Client: The target is a putative (iso)eugenol O-methyltransferase from Pentapetalae: MADAKHAAVELLQAQAHIWNHMFNFINSMSLKSAIQLGIPDAIHSHGRPISLSQLIAALPVHPAKARCIPRLMRILVHSGFFANAKIKGNDEEEGFVLTSASKLLLKDSPLSVTPFLLAMLDPLKLL

The starting design is an 80-residue minibinder: SNYDADFDEVDDLIDQIQDLRAEVENGDADDDMETLAEINRLFGQLFIATKKFLAKLEEDGAMDVLIELFSKDFDFMQSQ

Structure prediction before any mutation:
């Protein structure tokens, strides 16, 4: 019974691994949304690790829709586009910082890939 | 709004998948292999429903609704 339960749980995890791969288009669309909201530039302009509340306040998001930002950031941190860093002098809260990848998404960067990414990330083209 | 039925479909599929996965994890499933097969079928339905809903939202230009869709926990398999 314990051995059969471990085997079933391993199959659950293997199945989920396949479907996580199939659902990778959500990661691409989440990145597209972050770029459209101006998240990389908002973090850059802050000049230090930005808290979640500071980030929401800096974005053109209606307050009624702000609840989606924590989830969006969780996806993008997991994907390596942003990272957590401690806010200096505040051990209670972490902020967001750019990574090497999201620095390439700054609209003022001569290496910005933002226009290409927005053109290529059409949900119908990802089929 | 125009998207309530679309969100209801996605949410219902996520809930069904989560409930069945919990049955297997807790040892409450009558037949683990049949339950895994049903979970796989529901993942397929969720994939199709999500792709159709995304296409509709892009066509409509409903960016705020797109962001709301992405707030759903599609990555729940890693945290289960």
């Amino acid at each position: 019974m314990a051995d059969a339960k471990h085997a079933a749980v391993e199959l659950l995890q293997a199945q989920a691994h396949i479907w996580n791969h199939m659902f990778n288009f959500i990661n691409s669309m989440s990145l597209k949304s972050a770029i459209q909201l101006g998240i990389p530039d908002a973090i850059h302009s802050h000049g230090r690790p930005i808290s979640l509340s500071q980030l929401i306040a800096a974005l053109p998001v209606h307050p009624a829709k702000a609840r989606c930002i924590p989830r969006l950031m969780r996806i993008l941190v997991h994907s390596g586009f942003f990272a957590n860093a401690k806010i200096k002098g505040n051990d209670e809260e972490e902020g967001f910082v750019l990574t090497s990848a999201s620095k390439l998404l700054l609209k003022d960067s001569p290496l910005s890939v933002t226009p290409f990414l927005l053109a290529m990330l059409d949900p119908l083209k990802l089929l | 709004s125009n998207y309530d039925a679309d969100f209801d479909e996605v949410d219902d599929l996520i809930d069904q998948i989560q409930d069945l996965r919990a049955e297997v994890e807790n040892g409450d499933a009558d037949d683990d292999m049949e339950t895994l097969a049903e979970i796989n079928r529901l993942f397929g339905q969720l994939f199709i429903a999500t792709k159709k809903f995304l296409a509709k939202l892009e066509e409509d230009g409903a960016m705020d609704v797109l962001i709301e869709l992405f707030s759903k926990d599609f990555d729940f398999m890693q945290s289960q």

How does it sit?

Consultant: All structures and binding outcomes here are computed, not measured. The binder's first helix lies against target Ala8 and Leu12. Its second follows a largely hydrophobic stretch including target Trp19, Phe23 and Phe25, and its third reaches target Ile26, Met29 and Cys68.

Client: What does Phe43Asn do in the binder's second helix?

Consultant: It is predicted to destabilize the complex greatly. Phe43 rests against target Gln15 and Trp19, whereas this candidate cannot be placed reliably. Short, polar asparagine probably covers that surface poorly. The start remains the running best.

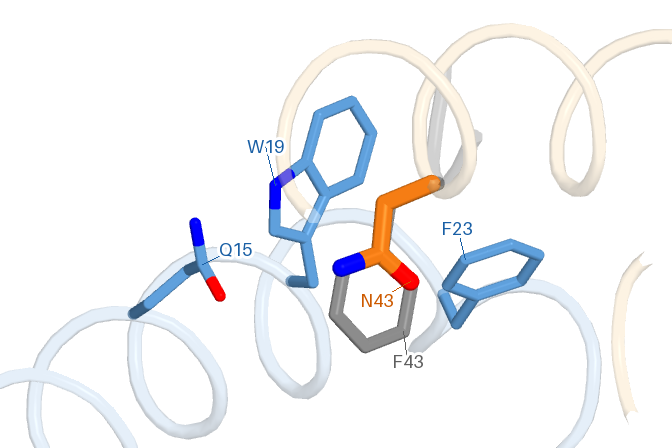
Phe43Asn laid onto the earlier pose, with the old side chain gray, the new one orange, and target Gln15, Trp19 and Phe23 blue. In every panel, a dashed line is a polar contact in that particular model; the text goes by what most predictions agree on, which may be fewer bonds.

Client: And Glu58Leu in the second helix, with Met77Ser in the third?

Consultant: The ranking is essentially unchanged, so neither is kept. Leu58 still meets target Pro123 but gives up the salt bridge to target Lys32, suggesting that charge pair is dispensable. Binder position 77 only grazes the target either way.

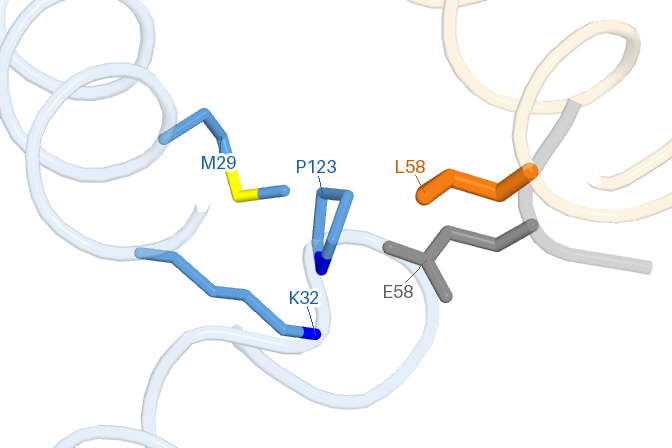
Glu58Leu beside target Met29, Lys32 and Pro123.

Client: What about Ile39Glu in the second helix?

Consultant: A large predicted loss, so Ile39 stays. It lies against target Gln15, and with glutamate no dependable binding arrangement emerges. Partly burying a charge may be the cost.

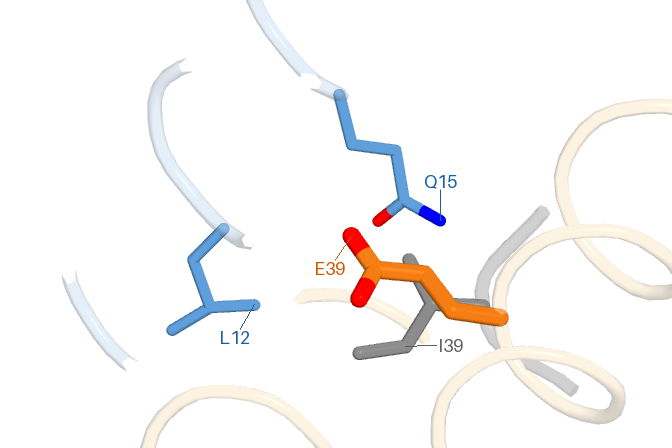
Ile39Glu laid onto the earlier pose, near target Leu12 and Gln15.

Client: How do Asp32Pro and Leu54Val fare, both in the second helix?

Consultant: This candidate ranks far higher and becomes the running best. Both positions actually loosen their contact: Pro32 only brushes target Ala8, and Val54 skims target Phe25 and Met29. Elsewhere, binder Glu58, Asp64 and Ile67 gain contacts with target Met29, Cys68 and Leu72 respectively, while a salt bridge to target Arg67 disappears. Proline may suit the start of the helix, or valine may allow closer seating, but their effects cannot be separated.

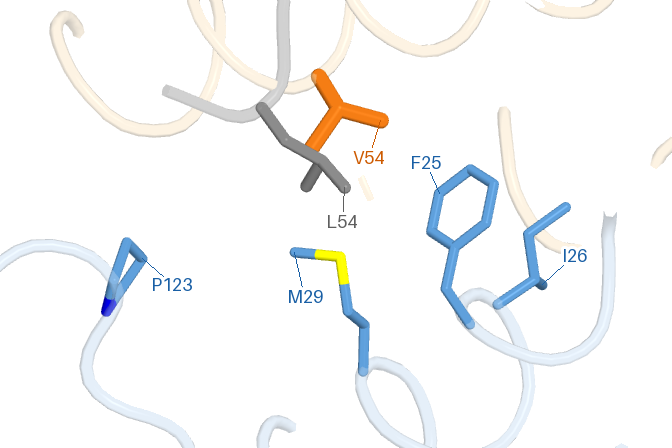
Leu54Val with target Phe25, Ile26, Met29 and Pro123.

Client: On that background, Asp64Gly in the third helix and Gln80Asn at the tail?

Consultant: The pair ranks lower and is dropped. Asp64 lies against target Lys65 and Cys68, while glycine scarcely reaches the latter. Neither tail residue holds a lasting contact. Lost packing and glycine's poor helix propensity are plausible causes.

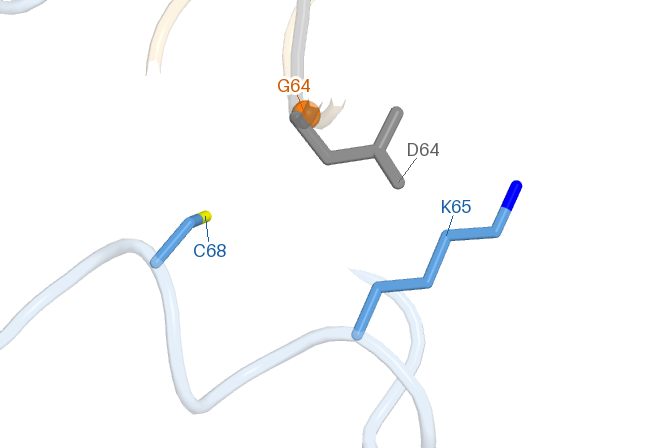
Asp64Gly near target Lys65 and Cys68.

Client: What of Glu58Arg with the third-helix substitution Ile67Thr?

Consultant: A predicted loss, leaving the running best in place. Arg58 exchanges the salt bridge to target Lys32 for one to target Asp122. Ile67 nestles among target Ser33, Cys68, Arg71 and Leu72, where smaller, more polar threonine makes only glancing contact. The new charge pair may not repay the lost packing.

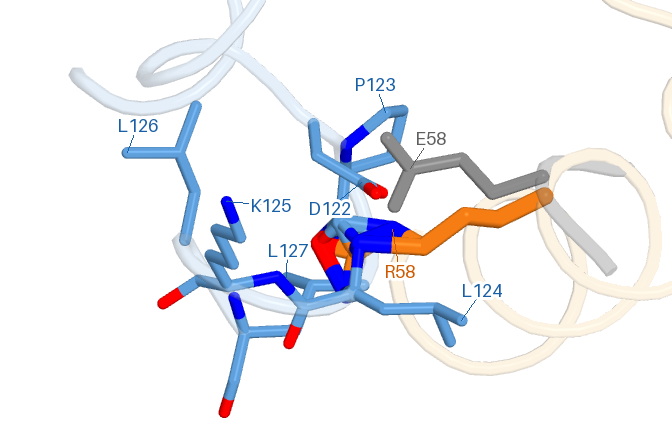
Glu58Arg, with the old binder laid onto the new pose, beside target Asp122, Pro123 and Leu124.

Client: And Asn40Leu with Phe47Ile, in the second helix?

Consultant: They are predicted to destabilize the complex severely and are discarded. Asn40 hydrogen-bonds to target Trp19, and Phe47 spans target Trp19, Met22, Phe23 and Phe25. The candidate has no trustworthy placement. Both replacements are hydrophobic, so this patch seems to need the hydrogen bond, the broad ring, or both.

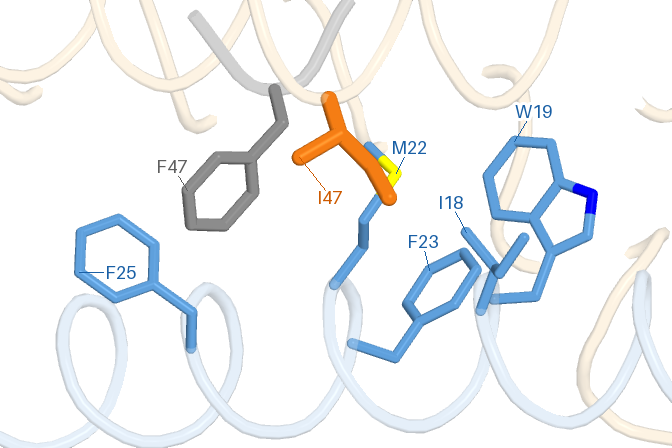
Phe47Ile among target Ile18, Trp19, Met22, Phe23 and Phe25.

Client: How about Phe43Lys, with Phe74Ser in the third helix?

Consultant: That ranks far lower and is set aside. Lys43 keeps target Trp19 but loses Gln15, while Ser74 abandons target Phe23 and Ile26. The binder also shifts. Removing both rings probably leaves hydrophobic surface uncovered, though neither substitution can be blamed alone.

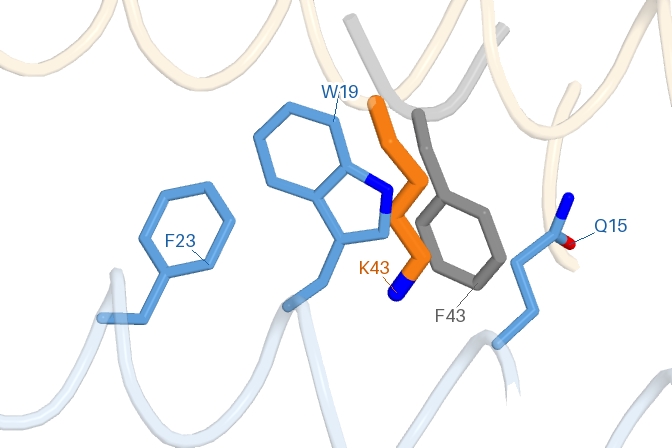
Phe43Lys beside target Gln15, Trp19 and Phe23.

Client: What does Phe70Gln do in the third helix?

Consultant: It is predicted to stabilize the complex and joins the running best. Glutamine preserves the ring's contacts with target Ile26, Met29 and Ser30 and adds a hydrogen bond to target Ser33. Binder Ser71 also gains one to target Arg74, although binder Phe43 and Phe74 lose some packing. A polar tip may suit this border between hydrophobic residues and serines.

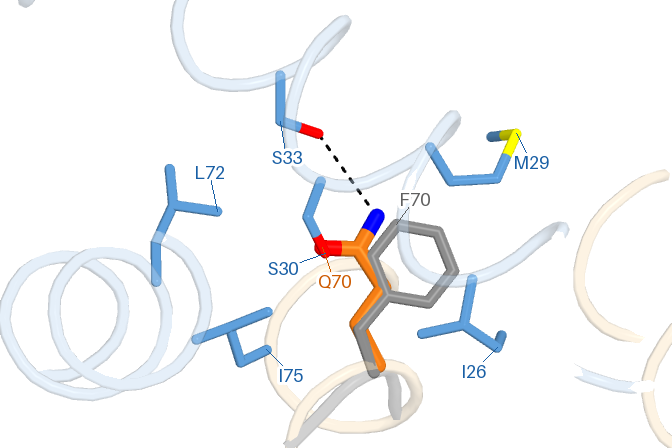
Phe70Gln with target Ile26, Met29, Ser30 and Ser33.

Client: And Arg21Leu in the first helix?

Consultant: The predicted loss is large, so arginine stays. Both residues touch target Leu12. Elsewhere, binder Glu25, Thr50 and Ile67 each lose a contact, but other contacts form, and the changes do not clearly explain so steep a drop.

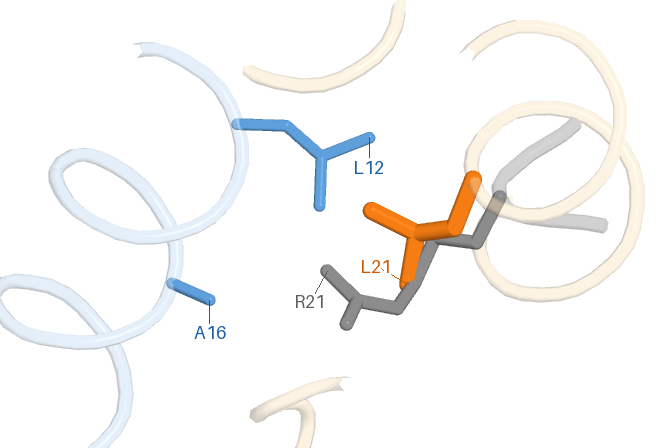
Arg21Leu near target Leu12 and Ala16.

Client: What about Phe43Gln, with Asp73Met in the third helix?

Consultant: A predicted gain, and both carry forward. Gln43 maintains contact with target Trp19. Asp73 touches target Ile26, whereas methionine reaches target Phe23 as well, as does binder Phe76. Replacing a charge with a flexible hydrophobic chain plausibly suits that patch. Glutamine may help or merely be tolerated, but position 43 evidently need not be aromatic in this setting.

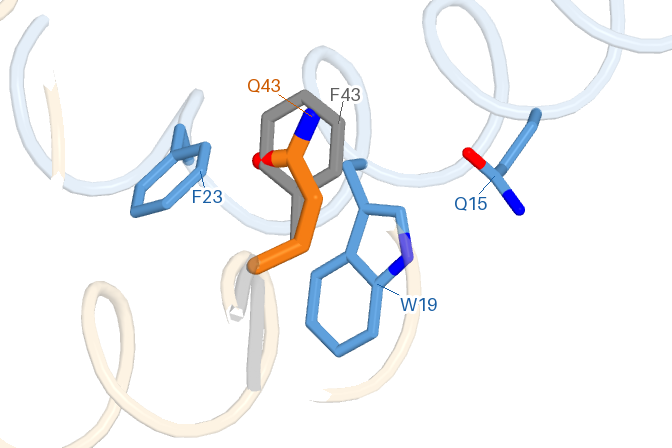
Phe43Gln beside target Gln15, Trp19 and Phe23.

Client: How do Phe47Tyr and Ile67Ala compare?

Consultant: They rank about level with the running best and are not adopted. Tyrosine keeps all of Phe47's partners, consistent with a ring fitting there. Ala67 loses target Ser33 but retains Cys68 and Leu72, so reduced size alone seems unlikely to explain the earlier candidate containing Thr67.

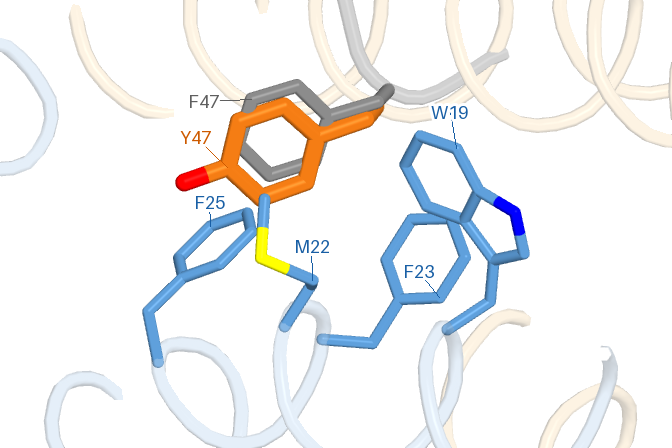
Phe47Tyr among target Trp19, Met22, Phe23 and Phe25.

Client: And Arg21Trp?

Consultant: No appreciable change is predicted, and Arg21 remains. Tryptophan keeps target Leu12 and adds Gln13 and Ala16, while other contacts come and go. Since arginine and tryptophan both serve where leucine does not, reach or a polar nitrogen may matter more than charge.

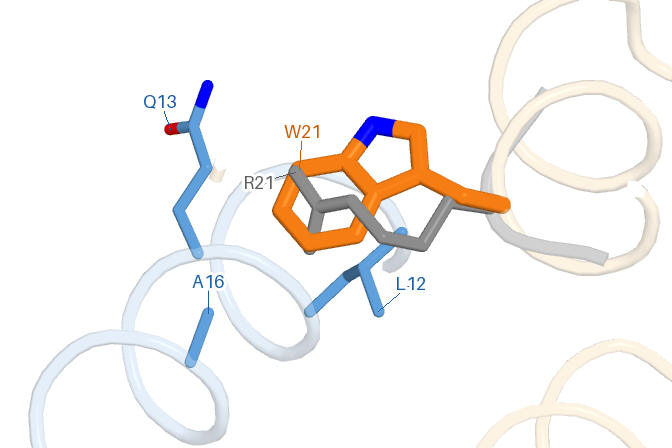
Arg21Trp with target Leu12, Gln13 and Ala16.

Client: What of Thr50Trp in the second helix and Gln78Tyr in the third?

Consultant: This candidate ranks far lower and is dropped. Trp50 extends from target Phe25 to Phe23 and Ile26, and binder Tyr78 firms up a faint contact with target His78. However, binder Phe47 and Lys51 both lose target Phe25. The bulky tryptophan may crowd out its neighbours, though its effect is not isolated.

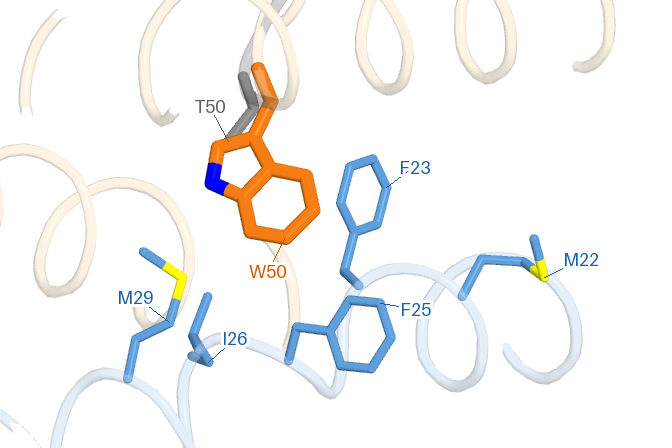
Thr50Trp among target Met22, Phe23, Phe25, Ile26 and Met29.

Client: How about Glu25Lys in the first helix, with Met73Ile?

Consultant: Predicted stability is about the same, so the running best stands. Lys25 still leans on target Leu12, suggesting that its carbon chain matters more than its charge. Ile73 covers target Phe23 and Ile26, as methionine does.

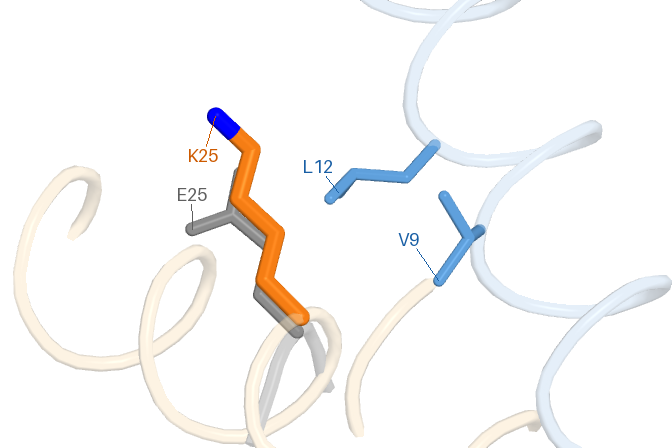
Glu25Lys near target Val9 and Leu12.

Client: And Gln70Tyr?

Consultant: It ranks roughly equal, and glutamine stays. Tyrosine retains the packing against target Ile26, Met29 and Ser30 without glutamine's hydrogen bonds to target Ser30, Ser33 and the Met29 backbone. Those bonds therefore seem optional, although tyrosine's hydroxyl fits the idea of a polar tip.

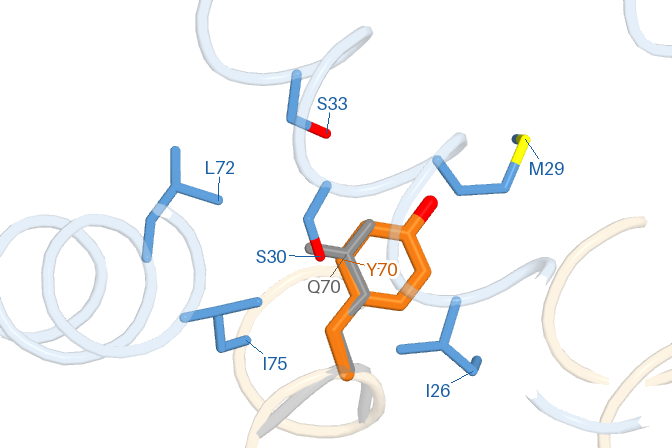
Gln70Tyr with target Ile26, Met29, Ser30 and Ser33.

Client: Which design is best overall?

Consultant: The one carrying Asp32Pro, Phe43Gln, Leu54Val, Phe70Gln and Asp73Met. It ranks far above the start, with a confidently predicted interface: SNYDADFDEVDDLIDQIQDLRAEVENGDADDPMETLAEINRLQGQLFIATKKFVAKLEEDGAMDVLIELQSKMFDFMQSQ

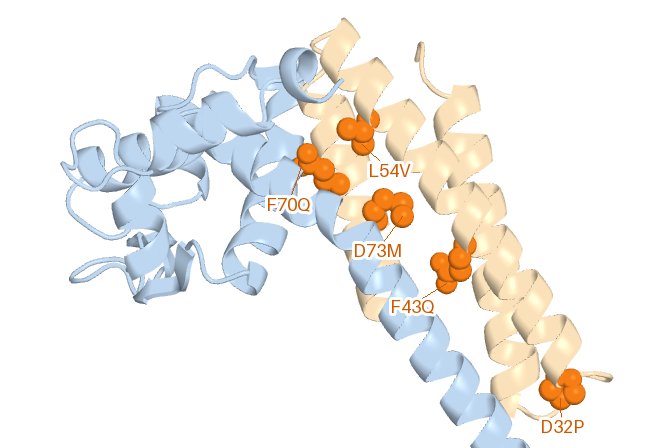
The final complex, with the target pale blue, the binder pale orange and side chains that differ from the start as orange spheres.

Client: What does this target want from a binder?

Consultant: The predictions favor well-fitted coverage of the target's hydrophobic stretch from Leu12 to Met29. On the binder, that means arginine or tryptophan at 21, isoleucine at 39, and apparently an aromatic ring at 47, with Asn40 hydrogen-bonding to target Trp19. Position 43 accepts phenylalanine or, alongside Met73, glutamine. Position 70 suits a side chain that packs and ends in a polar group, while 73 accommodates methionine or isoleucine against target Phe23 and Ile26. Binder Pro32 and Val54 are favored as a pair.

The predictions disfavor leucine at 21, glutamate at 39 and asparagine at 43. Paired substitutions also caution, less specifically, against tryptophan at 50, glycine at 64, Arg58 with Thr67, and Lys43 with Ser74. Extra contacts from a larger side chain do not by themselves bring a predicted gain, especially when its neighbours lose theirs.